User: The target is pullulan synthetase from Pleosporales, possibly just one domain of it.

Target sequence: MRLSSFISLAIAGASIAAAIPMDLTNFLLVTTSQEEISQNSSELKAVSATSLFDPFHQPALLLRLTGPGYGSLPNFTLTDGTLSTIAAAPFGNQMYRYNSTRVIAGSELQFLASVQPTGNIELDAGYLLTVDGKREGWTICEGVLDQEVLSWRGNATDCTKTYVHAVLKAPY

Starting minibinder: SMELTPEDEEKLLEWFDQFSVEELEKLIAALRRGIARLERYAREEGNTSALEVIRYERQILRLVEDFAARKRAQQ

Backbone model:
Amino acid sequence: MRLSSFISLAIAGASIAAAIPMDLTNFLLVTTSQEEISQNSSELKAVSATSLFDPFHQPALLLRLTGPGYGSLPNFTLTDGTLSTIAAAPFGNQMYRYNSTRVIAGSELQFLASVQPTGNIELDAGYLLTVDGKREGWTICEGVLDQEVLSWRGNATDCTKTYVHAVLKAPY
Amino acid sequence: SMELTPEDEEKLLEWFDQFSVEELEKLIAALRRGIARLERYAREEGNTSALEVIRYERQILRLVEDFAARKRAQQ
Repeated sequence: MRLSSFISLAIAGASIAAAIPMDLTNFLLVTTSQEEISQNSSELKAVSATSLFDPFHQPALLLRLTGPGYGSLPNFTLTDGTLSTIAAAPFGNQMYRYNSTRVIAGSELQFLASVQPTGNIELDAGYLLTVDGKREGWTICEGVLDQEVLSWRGNATDCTKTYVHAVLKAPY
Repeated sequence: SMELTPEDEEKLLEWFDQFSVEELEKLIAALRRGIARLERYAREEGNTSALEVIRYERQILRLVEDFAARKRAQQ
């Protein structure tokens, strides 16, 4: 029986490609100043889908940058231009699928616990999060209480440009 | 459905109490912006799924506005 040699090669190939998601499910989001994939994990900031107001949950989630020691990081799935993740409802112990709303220029990306129509988000080259095919446009803007929030083409003076990558492993 | 229970309201009030009036006013402003964005989304994209979320967030907004006003009066 020679099937085991082919299986072993496939496993080795998966190990080599571990930094880039193999499909459009169960990936993490990170921000970086670089459009291209980088080996320098110290620049990467993890992204969480959560409320603006710790510790209570709002029914609309935003993408916030989190540092080391933040709780478990969410996994995302991309389907028909819409990101989805599993999160707790406000003040309950029930988990819901939250789905991204269509990205609108000048706005923060919001997630709702309802089915959303076809969105405008894609992964270019399997890793780069784009909107309407545009590679540039994500901004990190200051939220309340010194929080950092992702917006698409945010225009406030406290916004800085960023790229968003899909990755398999947390940067920290 | 998304309704504030008396228990949730009590937890929110306990959480609000740790903030200064100035911080509460910043939270109020952020809630108003968030609601405005959802209203824009519902209107421009024809997506009514946001309407229940808007109603719930307005309940929170009223709660924190009332709390901030009471806290300011006690100072």

Every structure and binding effect discussed here is predicted rather than measured.

I'm curious whether Glu45→Arg leaves the target bound more firmly. Binder Glu45, on helix 2, rests against target Arg102.

Advisor: No, it is predicted to bind far less firmly, so Glu45 stays. The variant cannot be placed reliably on the target, leaving its contacts unknown. A plausible cause is repulsion, since a positive charge replaces a negative one beside target Arg102.

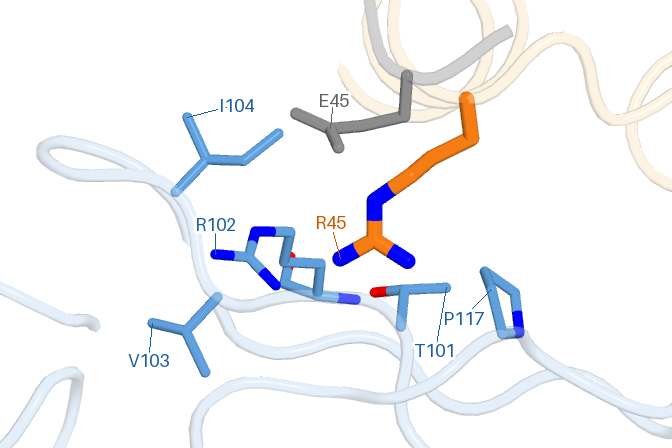
Glu45→Arg overlaid on the earlier pose near target Arg102 and Ile104, with the old side chain gray, the new one orange and target residues blue. Only one of the repeated predictions is pictured each time, with dashes for its possible hydrogen bonds; only those that persist from model to model count as bonds in the text.

User: How would binding shift with Leu12→Met/Arg33→Lys? Binder Leu12, on helix 1, lies against target Phe56 and Phe91, while Arg33, on helix 2, grazes target Val144.

Advisor: It is predicted to hold about level, and neither substitution is kept. Met12 retains target Phe56 but loses Phe91, and Lys33 finds no lasting partner. Binder Phe16 and Leu27 gain hydrophobic contacts, which may offset the losses.

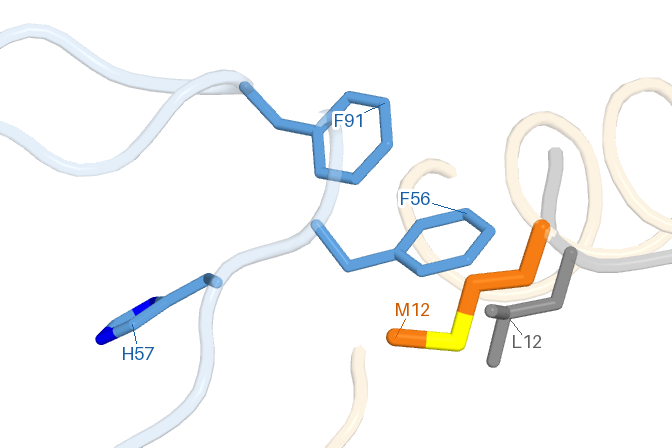
Leu12→Met beside target Phe56, His57 and Phe91.

User: Should Leu12→Tyr/Ser49→Asn go into affinity maturation? Leu12 touches those two target phenylalanines, and binder Ser49, on helix 3, hydrogen-bonds to target Ser114 and Gln116.

Advisor: No, the pair undermines predicted binding. Tyr12 meets target Phe53 instead, and Asn49 touches target Ser114 without either hydrogen bond. Both larger side chains may fit their sites poorly, but their effects cannot be separated.

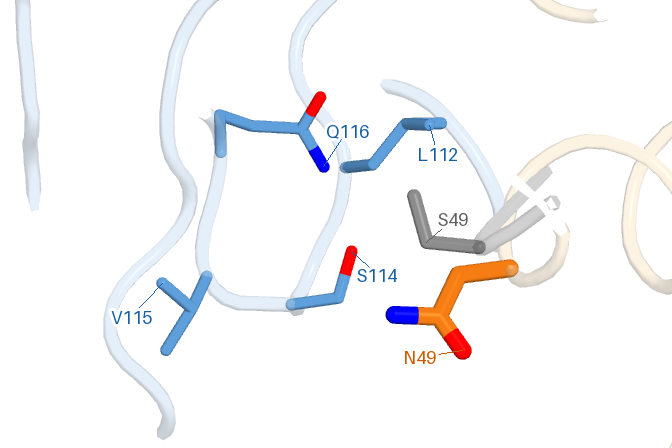
Ser49→Asn beside target Leu112, Ser114 and Gln116.

User: Imagine changing only Arg37→Val, on helix 2. The arginine touches target Ser107 and forms a salt bridge with target Glu108. How would affinity compare?

Advisor: Predicted affinity is comparable, and Arg37 stays. Valine keeps only the contact with target Ser107. The salt bridge seems to add little here, perhaps because pairing the charges barely repays the cost of removing their water.

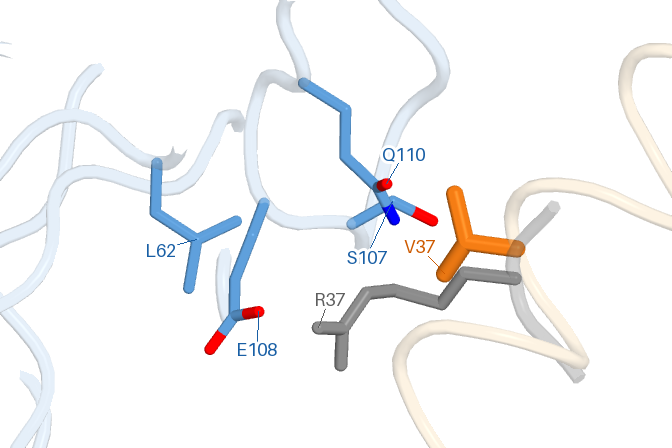
Arg37→Val near target Ser107, Glu108 and Gln110.

User: Is binding lower or higher after Lys11→Arg? This helix 1 lysine has no consistent target contact.

Advisor: Neither: computed binding is essentially the same, so lysine remains. Arg11 only brushes target Pro55, as might be expected of a peripheral substitution that preserves charge.

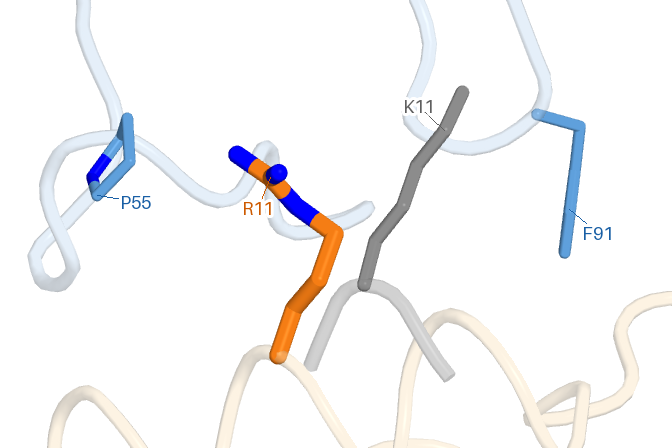
Lys11→Arg near target Pro55 and Phe91.

User: Is Ala50→His an upgrade or a downgrade? Binder Ala50, on helix 3, just reaches target Leu112.

Advisor: It is a large predicted downgrade and is dropped. No trustworthy bound arrangement emerges, so contacts cannot explain it. The histidine ring may be too large for the space alanine occupies.

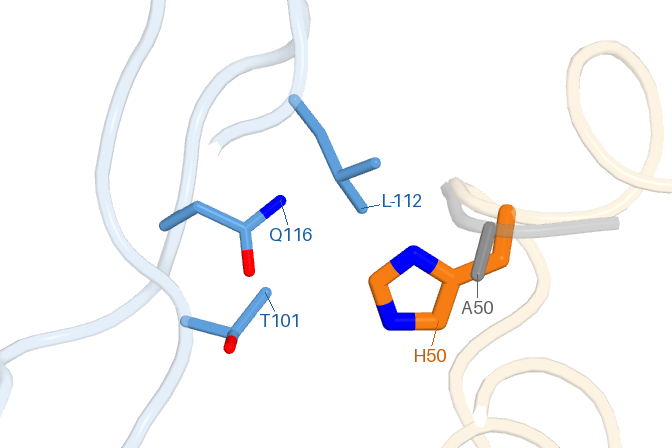
Ala50→His near target Thr101, Leu112 and Gln116.

User: Does Tyr41→Leu leave the target held more firmly? Binder Tyr41, on helix 2, contacts target Thr101 and Arg102 and hydrogen-bonds to target Gln116.

Advisor: Yes, far more firmly by prediction, and this variant becomes the working design. Leu41 gives up that hydrogen bond and settles against target Thr101 and Ile104, suggesting that a compact aliphatic side chain suits this patch. Binder Arg37 also trades its salt bridge for hydrogen bonds to target Thr101 and the Arg102 backbone, and binder Trp15 reaches target Leu145.

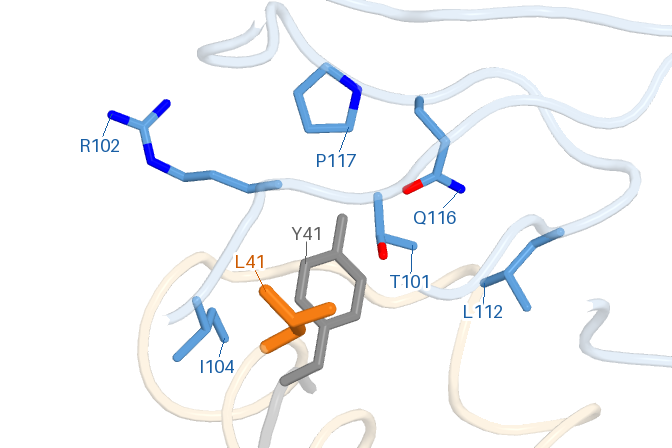
Tyr41→Leu among target Thr101, Arg102, Ile104 and Gln116.

User: How would binding shift with Asp8→Gln/Leu31→Gln? Binder Asp8, on helix 1, touches target Phe91, and Leu31, on helix 2, touches target Phe53.

Advisor: It is expected to strengthen, and both substitutions join the working design. Gln8 still meets target Phe91, while Gln31 hydrogen-bonds to target Gln58. Binder Phe16, Leu27 and Ala30 add contacts with target Phe53, Leu145 and Leu52, respectively. The new hydrogen bond could help, as could removing a charge beside an aromatic ring, but neither substitution is tested alone.

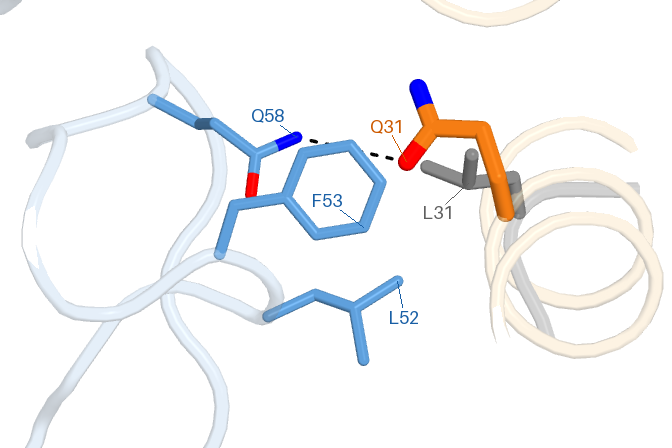
Leu31→Gln beside target Leu52, Phe53 and Gln58.

User: Should Ile60→Val go into affinity maturation? Binder Ile60, on helix 3, leans on target Phe53.

Advisor: No, it weakens modelled binding. Valine still reaches target Phe53, but with one carbon fewer it probably covers the ring less snugly.

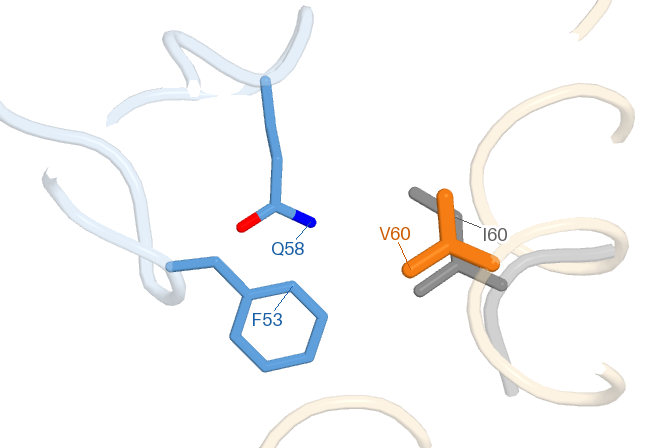
Ile60→Val beside target Phe53 and Gln58.

User: Imagine the working design with Leu41→His/Glu57→Gln. Binder Leu41 sits against target Thr101 and Ile104, while Glu57, on helix 3, hydrogen-bonds to target Gln58 and touches target Pro59. How would affinity compare?

Advisor: Predicted affinity is much lower, so the pair is left out. His41 keeps leucine's partners and adds target Arg102, while Gln57 loses the hydrogen bond and merely skims target Gln58 and Ala60. Binder Arg37 also loses hydrogen bonds to target Ser107 and Gln110. The cost could come from a polar ring against target Ile104, the looser hold on Gln58, or both.

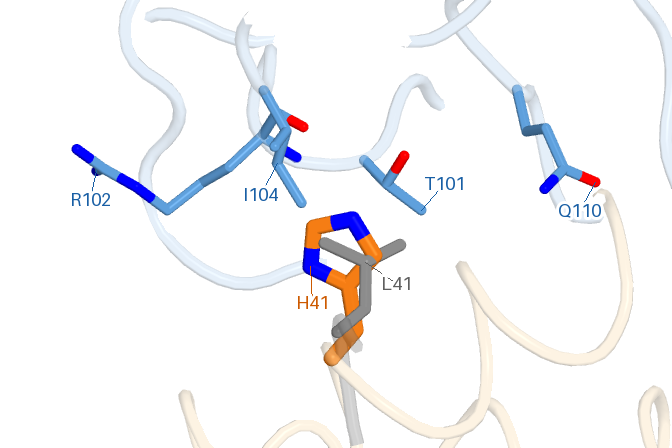
Leu41→His among target Thr101, Arg102 and Ile104.

User: Is binding lower or higher after Lys11→His/Leu12→Arg? Both binder residues currently touch target Phe56, and Leu12 also meets target Phe91.

Advisor: Lower, according to the prediction, and neither is kept. His11 hardly reaches target Phe56, while Arg12 keeps that ring but loses Phe91. The Met12 variant loses it too without apparent harm, so a charge in this aromatic patch, or the change at binder position 11, is a likelier cause.

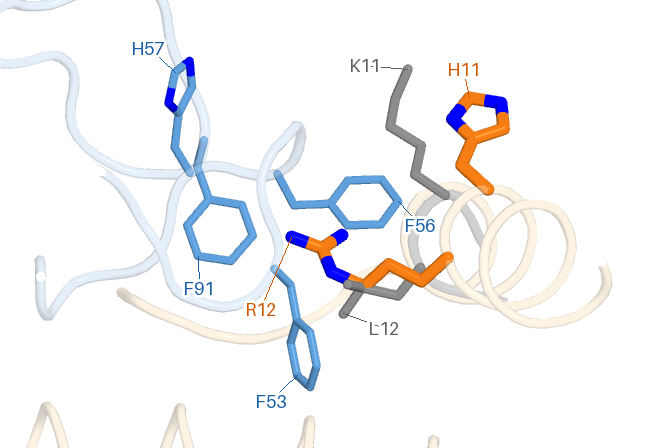
Lys11→His/Leu12→Arg near target Phe53, Phe56 and Phe91.

User: Is Gly34→Ala an upgrade or a downgrade? The backbone of this helix 2 glycine hydrogen-bonds to target Gln110.

Advisor: It is a sideways move in predicted binding, so glycine stays. The backbone bond survives, although binder Arg37 loses its bond to target Thr101. There seems to be room for a methyl group, with no clear benefit.

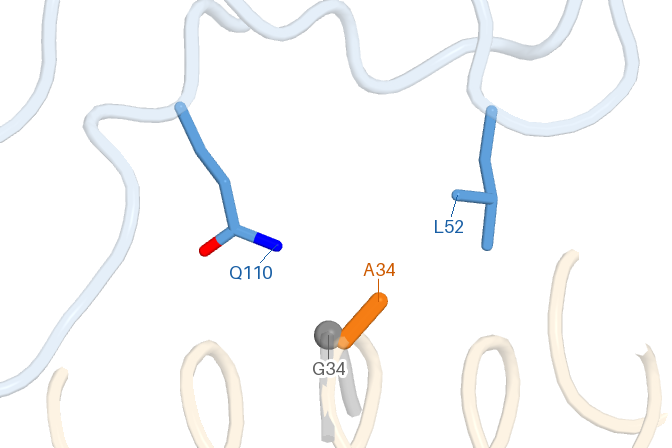
Gly34→Ala near target Leu52 and Gln110.

User: I wonder whether Arg32→Lys gives a firmer hold. This helix 2 arginine has no regular partner on the target.

Advisor: The hold is predicted to be about as firm, and Arg32 remains. Lysine finds no steady partner either and carries the same charge, which probably explains the result.

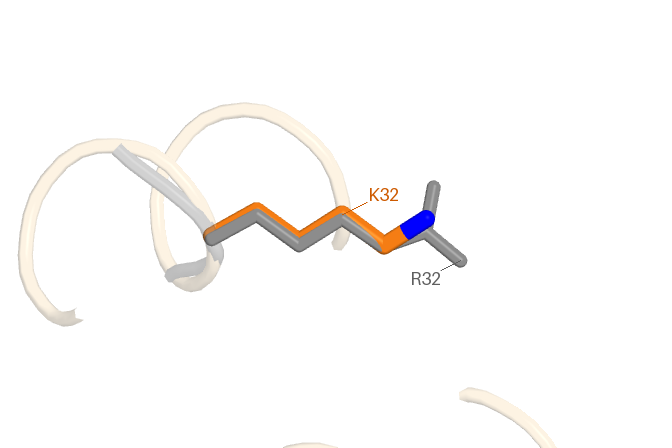
Arg32→Lys, with no target residue near enough to draw.

User: How would binding shift with Trp15→Ile? Binder Trp15, on helix 1, spans target Phe53, Pro55, Phe56 and Leu145.

Advisor: It is predicted to strengthen, and Ile15 enters the working design. Isoleucine touches only target Pro55 and Phe56. However, binder Gln8 gains contact with target Phe56 and a hydrogen bond to the target's Pro90 backbone, and binder Glu23 reaches target Leu145. The smaller side chain may let helix 1 seat better.

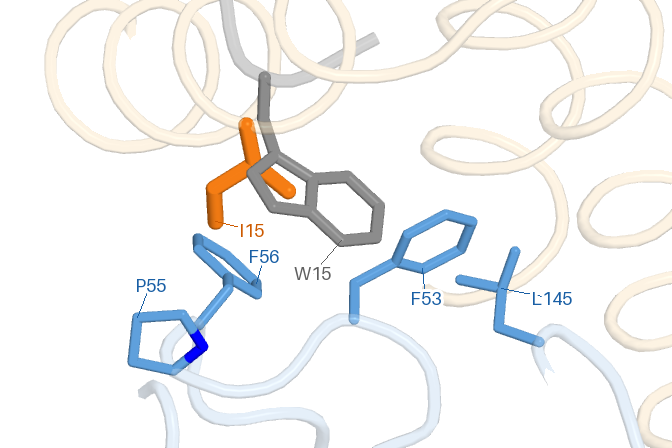
Trp15→Ile among target Phe53, Pro55, Phe56 and Leu145.

User: Should Gln8→Ile go into affinity maturation? It replaces the glutamine that touches target Phe56 and bonds to the Pro90 backbone.

Advisor: No, computed binding falls, so Gln8 stays. Isoleucine contacts target Phe56 and Phe91, but its side chain cannot hydrogen-bond, which likely outweighs the added hydrophobic contact. Binder Gln31 and Tyr56 also lose touch with target Phe53 and Pro90, respectively.

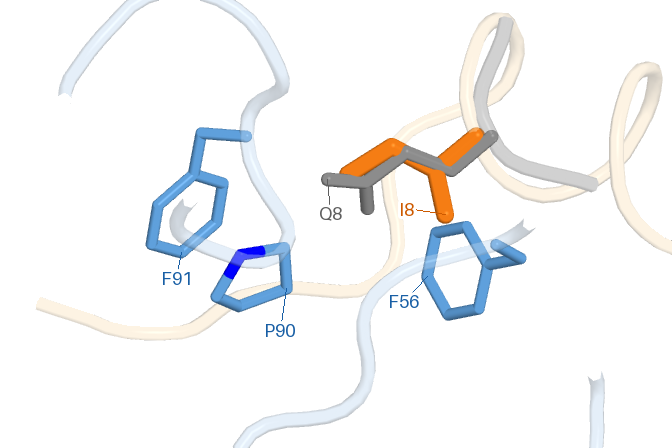
Gln8→Ile beside target Phe56, Pro90 and Phe91.

User: Which design ranks highest overall?

Advisor: The one carrying Asp8→Gln/Trp15→Ile/Leu31→Gln/Tyr41→Leu. It is predicted to bind far better than the start, with a confidently modelled interface.

Final sequence: SMELTPEQEEKLLEIFDQFSVEELEKLIAAQRRGIARLERLAREEGNTSALEVIRYERQILRLVEDFAARKRAQQ

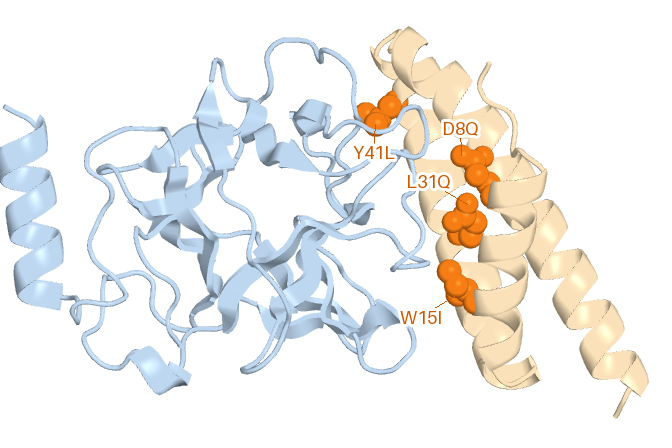
The whole final complex, with the target pale blue, the binder pale orange and side chains that differ from the start as orange spheres.

User: What does this target want from a binder?

Advisor: The predictions favor medium-sized aliphatic side chains on its hydrophobic patches: binder Leu41 against target Thr101 and Ile104, Ile15 and Leu12 against target Phe56, and Ile60 against target Phe53. Single substitutions support the choices at binder positions 15, 41 and 60.

Around these, they favor well-placed polar groups, with binder Glu45 facing target Arg102 and Gln8 bonding to the target's Pro90 backbone. Binder Gln31 and Glu57 bond to target Gln58, and binder Ser49 to target Ser114 and Gln116, though the evidence for these three comes from paired substitutions.

In the binder, they argue against arginine at 45, histidine at 50, valine at 60, isoleucine at 8 and the original large aromatics at 15 and 41. Less certainly, they also disfavor histidine at 41 and tyrosine or arginine at 12.